Biochemist: What surface does this nanobody cover on its target, the FtsK domain-containing protein from Halobacillus dabanensis? Here are the starting sequences.

Target: MNKYFQKKVDHELFIIDPKRTDVYQMAKFTIGIDHTADKTNSINLIKQFHDRMKKRQNELQEYFKSNRNKTYKDAGLPALFMLIDEFGALRESWKTLAKKERDEVDSILSDVAFMGRQLGCILWVATQQMNAQTMPTAIREQLVLKIALGDSDEQTYRTLFSSGVEIPPVLFTAGQGIYSYPGLAGTEKPRLLTVPYCSFLN

Nanobody: QVQLVESGGGLVQAGGSLRLSCAASGIEGPIPMLAWYRQDPGKQRALVARILLGSSTYYDDSVKGRFTISRDNAKNTVHLQMNSLKPEDTAVYYCNAQRGSSGDDYWGQGTQVTVSS

Here is the predicted structure of the unmutated complex.
Amino acid sequence: MNKYFQKKVDHELFIIDPKRTDVYQMAKFTIGIDHTADKTNSINLIKQFHDRMKKRQNELQEYFKSNRNKTYKDAGLPALFMLIDEFGALRESWKTLAKKERDEVDSILSDVAFMGRQLGCILWVATQQMNAQTMPTAIREQLVLKIALGDSDEQTYRTLFSSGVEIPPVLFTAGQGIYSYPGLAGTEKPRLLTVPYCSFLN
Amino acid sequence: QVQLVESGGGLVQAGGSLRLSCAASGIEGPIPMLAWYRQDPGKQRALVARILLGSSTYYDDSVKGRFTISRDNAKNTVHLQMNSLKPEDTAVYYCNAQRGSSGDDYWGQGTQVTVSS
């Protein structure tokens, strides 16, 4: 299975599943233990991803001198993805760390989110609740595409979309929500979103 | 309102040093990227050095080993220590701050650095 993915797409996937769901077990077999973490080794995997980004920055330094406004795609490089599931739960597990260590991890995630588009080191973060404790401003503002599915509380909307956002007065059904992508349109209001149903992913 | 205020430019002889400083105000929270650019006459601004919140730095090859970028996150300031200055370092230097990967860029008004032979 990994052999076919490597030949077709050549992308790499890193997964952090802090609750050790079925996703964690499947990921260990498909992408390997070196690319999979739970809450206990999550910080080490984040640091490894950051190191891969720094290596790629060095590899592409000469290319970008002659190719301004280009990205890793133009240089023919595959993407490196890091999926962090249940980010709120993961950060809750970090509360026992010293403040300096928590700040270091947040700064690393901010750097990855800031540089990732050009270097192809892409951070994907999922969480059920969003507030200042679970998503620091330094990280949140680097994530360009923001999606909220289903009904959420006001705190989640304000944290995800900013304090000035207008929250629609409608109830969302399954697969409905709002998104913000200011890099394309630069809108003051989130836009409505309906995601397609995909039966084979159930 | 976001405002970047630069200081520390001026005239110096070759081999000398200058320290550029830039204070950012009107920005809430840590600034993800702070940088120094330079502009030569008739050319576009070029990146000299940048520093990210997570301590990653970048230097143009022409200044590596001579220039050091640093930041003070408590004061939202960025500095460029410029040592072993050469006449080729003569330019207008601009402070730059970016809040998001596709968000707004903020620029200072520039400070002249002139290195005489």

Structural biologist: A largely helical one. The nanobody's CDR2 lies against the target's S107, D111, F114 and M115 and extends to Q61, while CDR1 and CDR3 gather around F114 and Q142, with CDR3 also reaching E141. Numbering is sequential along each chain, not an antibody scheme. All the structures and effects here are computed predictions, untested by experiment.

Biochemist: Would G100→T in CDR3 be expected to disrupt binding?

Structural biologist: No, it enhances predicted binding. Glycine only grazes the target's F114, E141 and Q142, whereas threonine packs against E141, probably supplying contact that glycine cannot. This mutant becomes the parent, the design that further substitutions build on.

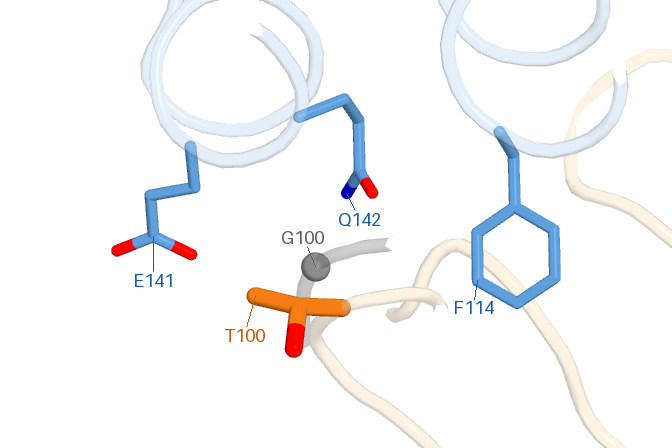
G100→T beside target F114, E141 and Q142, with the old side chain gray, the new one orange and target residues blue. Each close-up shows one of several predicted models, with close polar atoms joined by dashes; some don't hold up in repeat predictions, and the text doesn't count them.

Biochemist: Summarise the predicted consequence of Y59→F in CDR2.

Structural biologist: Essentially unaltered binding, so the parent stays. Tyrosine hardly meets the target's Q61, while phenylalanine hydrogen-bonds to it through the backbone, which needs no hydroxyl. The binder's S56 also gains bonds to target H50 and D111, without evident benefit.

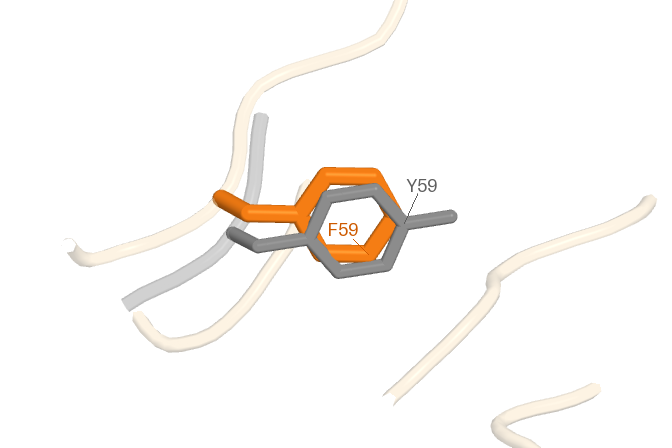
Y59→F, with no target residue close enough to draw.

Biochemist: Is R50→W/T57→V/S101→F harmful or helpful?

Structural biologist: Very harmful, the predictions suggest, and we keep the parent. In CDR2, R50 and T57 lie loosely by the target's Q57; in CDR3, S101 packs against target F114 and bonds through its backbone to Q142. The mutant has no reliable pose. The large rings may crowd the interface, but no single substitution can be blamed.

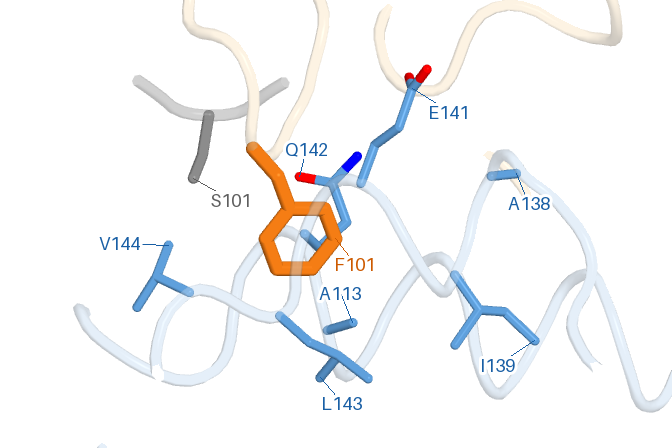
S101→F laid onto the parent's pose, near target A113, A138, I139 and E141 to V144.

Biochemist: Is G54→N in CDR2 a neutral change for binding?

Structural biologist: No, it's predicted to be severely detrimental, so glycine stays. G54 makes a backbone hydrogen bond to the target's D111, and with asparagine no dependable pose emerges. The loop may need glycine's small size or backbone freedom to approach that helix.

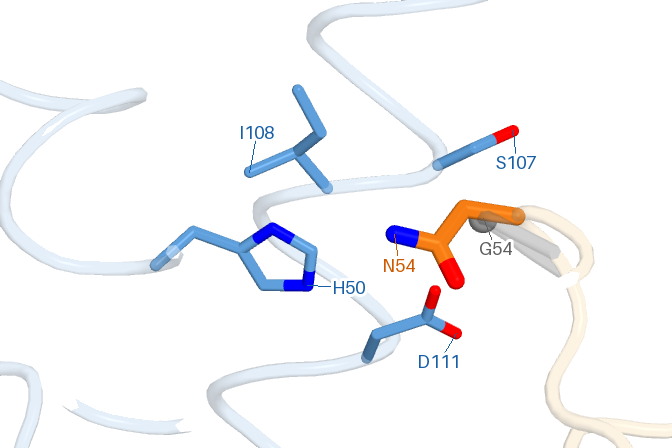
G54→N beside target H50, S107, I108 and D111.

Biochemist: Is binding preserved, improved or reduced following Q98→K in CDR3?

Structural biologist: Preserved, as modelled. Both residues rest against the target's F114, presumably using their methylene groups, and the binder's S56 gains a bond to target H50. The added charge brings no clear advantage, and the parent stands.

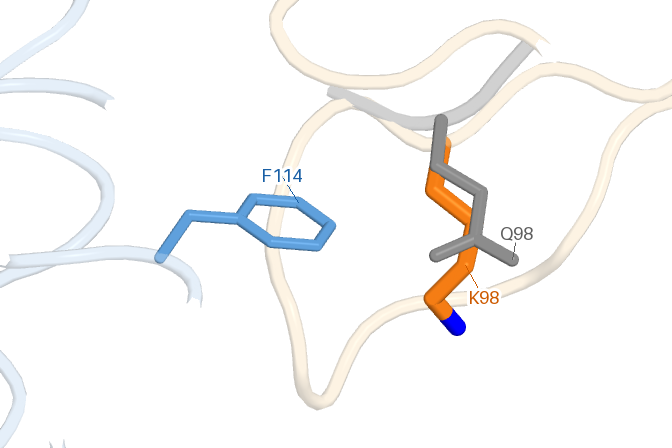
Q98→K beside target F114.

Biochemist: Any binding penalty from P32→A/S55→G/D104→P?

Structural biologist: None; it's a predicted bonus, and this is the new parent. In CDR1, alanine packs on the target's F114 as proline did. CDR2 position 55 still just brushes target D111, and CDR3 position 104 makes no lasting contact either way. Elsewhere, binder P30 gains packing with target T137 and binder D60 a salt bridge with K65, while binder L53 loses hold of S107 and D111. Altered loop shape might explain the gain, but the substitutions can't be credited separately.

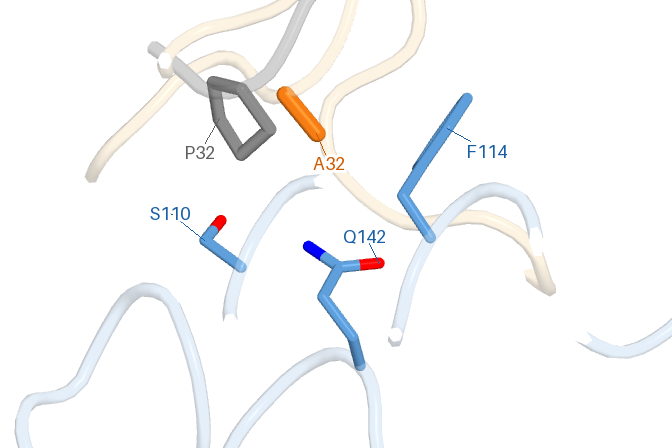
P32→A beside target S110, F114 and Q142.

Biochemist: Would S101→Y in CDR3 disrupt binding?

Structural biologist: Yes, predicted binding is weaker, so serine stays. Tyrosine keeps serine's packing on the target's F114 and backbone bond to Q142, and also reaches R117. Those contacts don't explain the loss, though the ring may be awkward to accommodate.

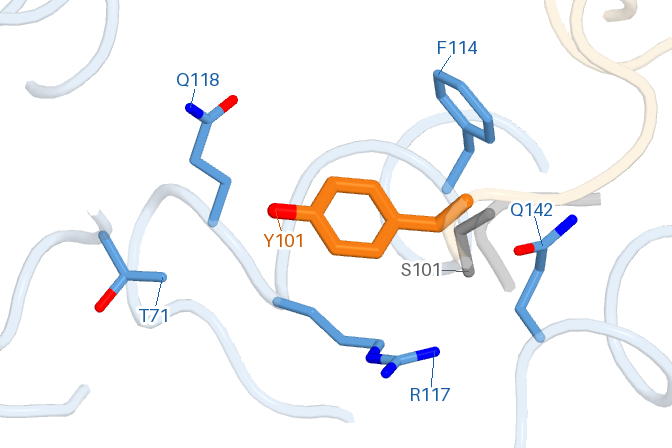
S101→Y among target T71, F114, R117, Q118 and Q142.

Biochemist: Summarise what S101→N does to binding.

Structural biologist: It leaves predicted binding about the same, and the parent is retained. Asparagine keeps serine's contacts and adds hydrogen bonds to the target backbone at A113, F114 and Q142. Those may only repay the cost of taking an amide out of water.

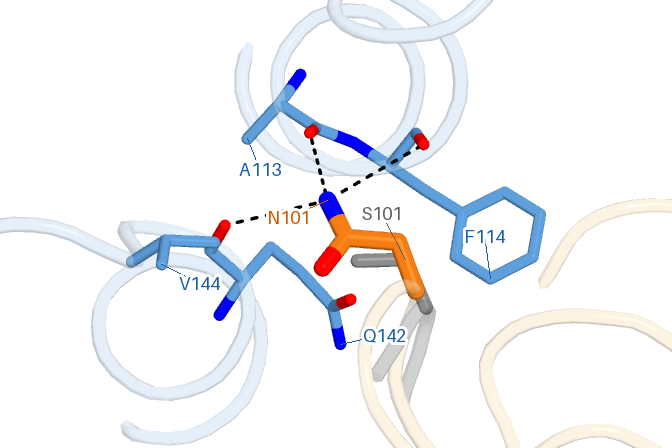
S101→N beside target A113, F114, Q142 and V144.

Biochemist: Is S56→M in CDR2 harmful or helpful?

Structural biologist: Very helpful, by prediction, and it joins the parent. Methionine keeps serine's backbone bond to the target's D111 and packs against M53, K54 and Q57. Its flexible, nonpolar chain probably suits the target's methionine and the hydrocarbon stems of the other two. Binder R50 now bonds to target Q57 and binder L53 regains S107 and D111, although the salt bridge from binder D60 to K65 goes.

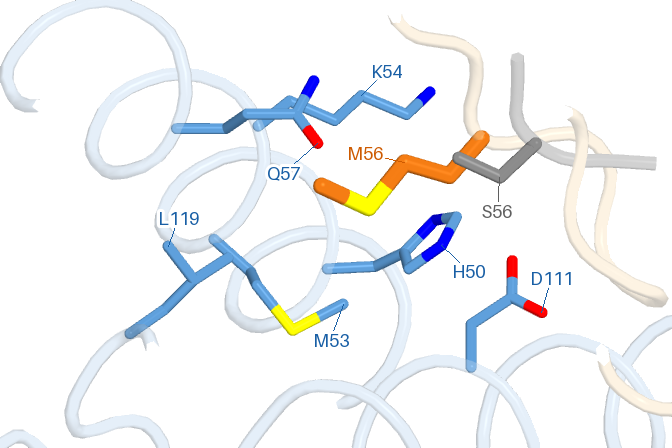
S56→M among target H50, M53, K54, Q57, D111 and L119.

Biochemist: Is T100→F in CDR3 neutral as far as binding goes?

Structural biologist: Yes, about neutral in the predictions, so threonine stays. Both pack against the target's E141 and Q142. Binder G54 gains a backbone bond with target S107, but binder P30 leaves T137 and binder R99 loses E141 and Q142, so the changes may offset one another.

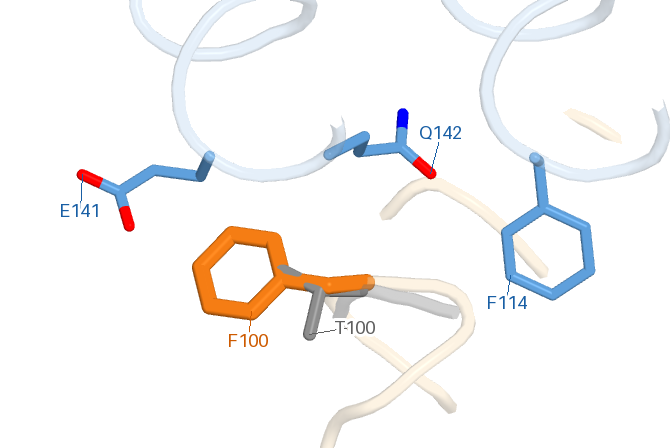
T100→F beside target F114, E141 and Q142.

Biochemist: With M56 now in the parent, is binding preserved, improved or reduced following S101→N?

Structural biologist: Preserved, the modelling says, and it isn't adopted. Asparagine retains serine's contacts with target F114 and Q142 and bonds to the A113 backbone, while binder T100 slips off Q142. Again, extra hydrogen bonding brings no clear return.

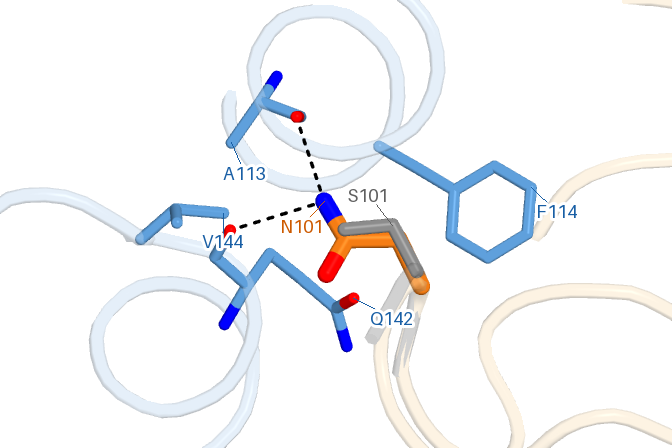
S101→N in the M56 background, beside target A113, F114, Q142 and V144.

Biochemist: Any binding penalty from P30→T/G54→L/T100→Q?

Structural biologist: Yes, a heavy predicted penalty, so the parent remains. CDR1 position 30 trades packing on the target's T137 and A138 for a hydrogen bond to E141. In CDR2, leucine swaps glycine's bond to target D111 for packing on D106, S107, S110 and A138. In CDR3, glutamine keeps threonine's packing and bonds to the target's E141 backbone. The pose shifts, and binder R50, L52 and L53 lose contacts with Q57, M115 and S107, respectively. Given the G54→N result, I suspect the leucine, but this mutant doesn't isolate it.

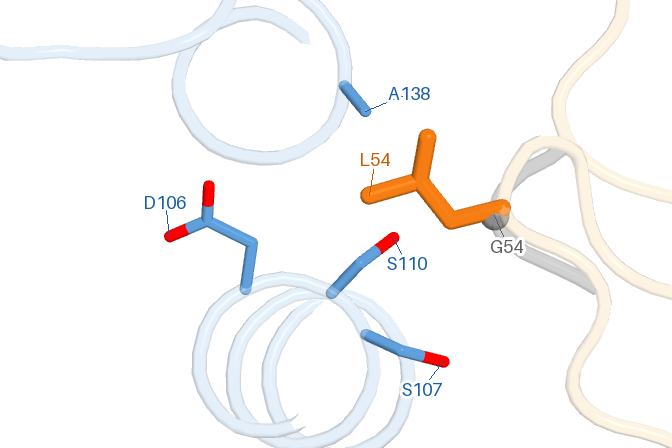
G54→L near target D106, S107, S110 and A138, with the parent laid onto the mutant's pose.

Biochemist: Would R99→Y in CDR3 disrupt binding?

Structural biologist: No, predicted binding looks undisturbed, and the parent is unchanged. Tyrosine gives up arginine's salt bridge with the target's E141 but keeps the backbone bond to Q142. Binder P30 and Y58 also lose packing on target T137 and Q57. The charge pair seems dispensable, perhaps because water competes for it.

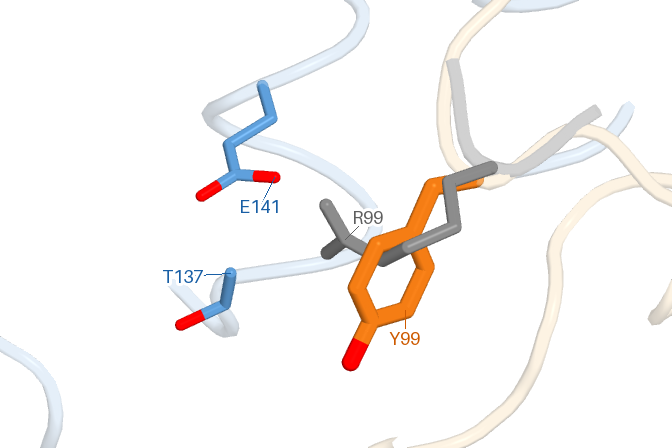
R99→Y beside target T137 and E141.

Biochemist: Summarise the binding consequence of T100→L in CDR3.

Structural biologist: Greatly reduced binding is predicted, so threonine is kept. Where threonine lies against the target's E141 and Q142, leucine reaches in among S110, A113, F114, A138, I139 and Q142. The pose shifts, and binder G55 and M56 lose their backbone bonds to target D111. Size alone can't explain this, since phenylalanine is tolerated; leucine may settle into a different niche at CDR2's expense.

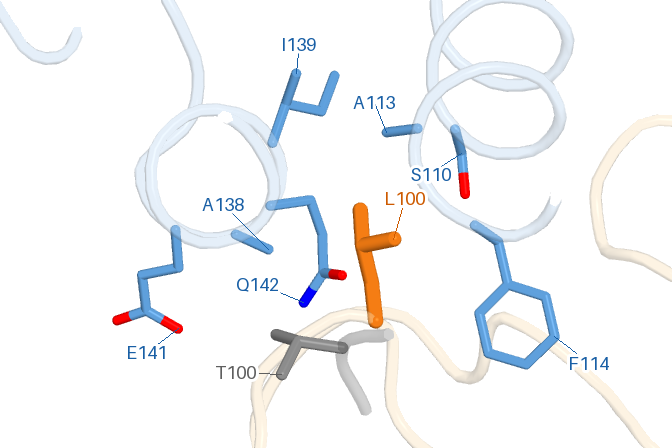
T100→L among target S110, A113, F114, A138, I139, E141 and Q142.

Biochemist: Is A32→R/R50→K/R99→K harmful or helpful?

Structural biologist: Markedly harmful, as computed, and none of it is carried forward. In CDR1, arginine keeps alanine's contact with the target's F114, reaches T137, A138 and Q142, and forms a salt bridge with E141. But CDR2's K50 loses arginine's bond to target Q57 and packing on M115, and CDR3's K99 loses both the E141 bridge and the Q142 bond. Crowding at 32 or lysine's shorter reach could contribute; we can't separate them.

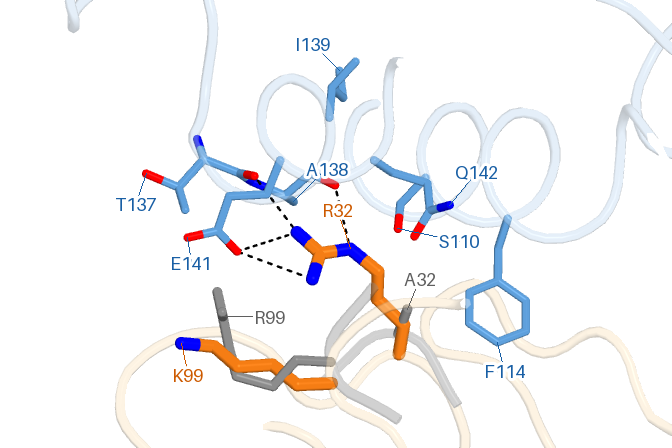
A32→R/R99→K near target F114, T137, A138, E141 and Q142.

Biochemist: Is T57→S/Y58→F/Y59→L in CDR2 a neutral change?

Structural biologist: Yes, neutral by prediction, so the parent stands. Positions 57 and 59 still bond through their backbones to the target's Q57 and Q61, and the ring at 58 still packs against both. None of that should require the original side chains' particular features, such as the tyrosine hydroxyls.

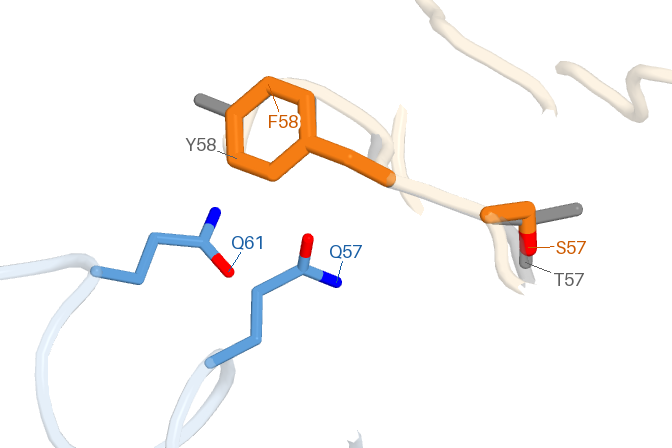
T57→S/Y58→F beside target Q57 and Q61.

Biochemist: Is binding preserved, improved or reduced following L53→I in CDR2?

Structural biologist: Preserved, in the model, and leucine stays. Either isomer packs against the target's S107 and makes the backbone bond to D111, so the branching seems to matter little here.

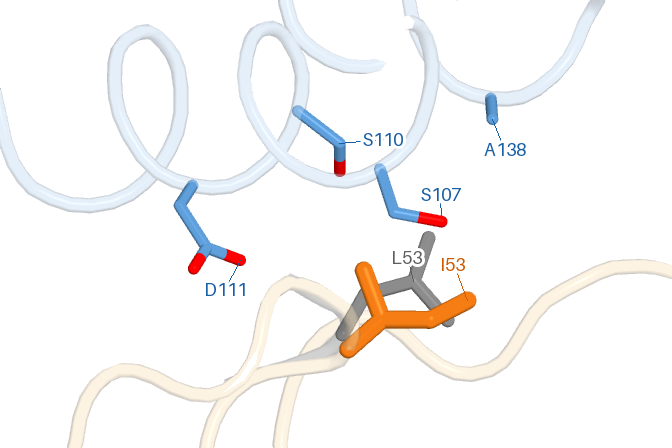
L53→I beside target S107, S110, D111 and A138.

Biochemist: Which design comes out best overall?

Structural biologist: The one carrying P32→A/S55→G/S56→M/G100→T/D104→P. It is predicted to bind far better than the starting nanobody, with a confidently modelled interface.

Its sequence: QVQLVESGGGLVQAGGSLRLSCAASGIEGPIAMLAWYRQDPGKQRALVARILLGGMTYYDDSVKGRFTISRDNAKNTVHLQMNSLKPEDTAVYYCNAQRTSSGPDYWGQGTQVTVSS

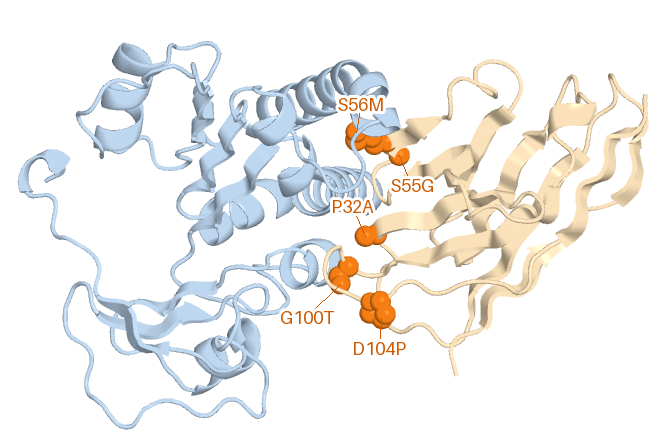
The final complex, with the target pale blue, the nanobody pale orange and side chains that differ from the start as orange spheres.

Biochemist: So what does this target want from a binder?

Structural biologist: The predictions favor a CDR2 whose backbone, from 53 to 56, bonds to the target's D111, with glycine at 54 and methionine at 56 reaching target M53, K54 and Q57. Binder R50 and L52 cover target M115, and positions 57 to 59 follow target Q57 and Q61, tolerating several side chains, with framework D61 pairing with target K65 beyond them.

The target's F114 is enclosed by binder A32, M33, L52, Q98 and S101. The predictions favor a modest polar residue at 101, serine or asparagine, and threonine over glycine at 100, against target E141 and Q142. Phenylalanine is tolerated at 100, and 99 need not be charged.

They argue against replacing G54, putting leucine at 100 or tyrosine at 101, and adding contacts at the cost of CDR2's hold on D111.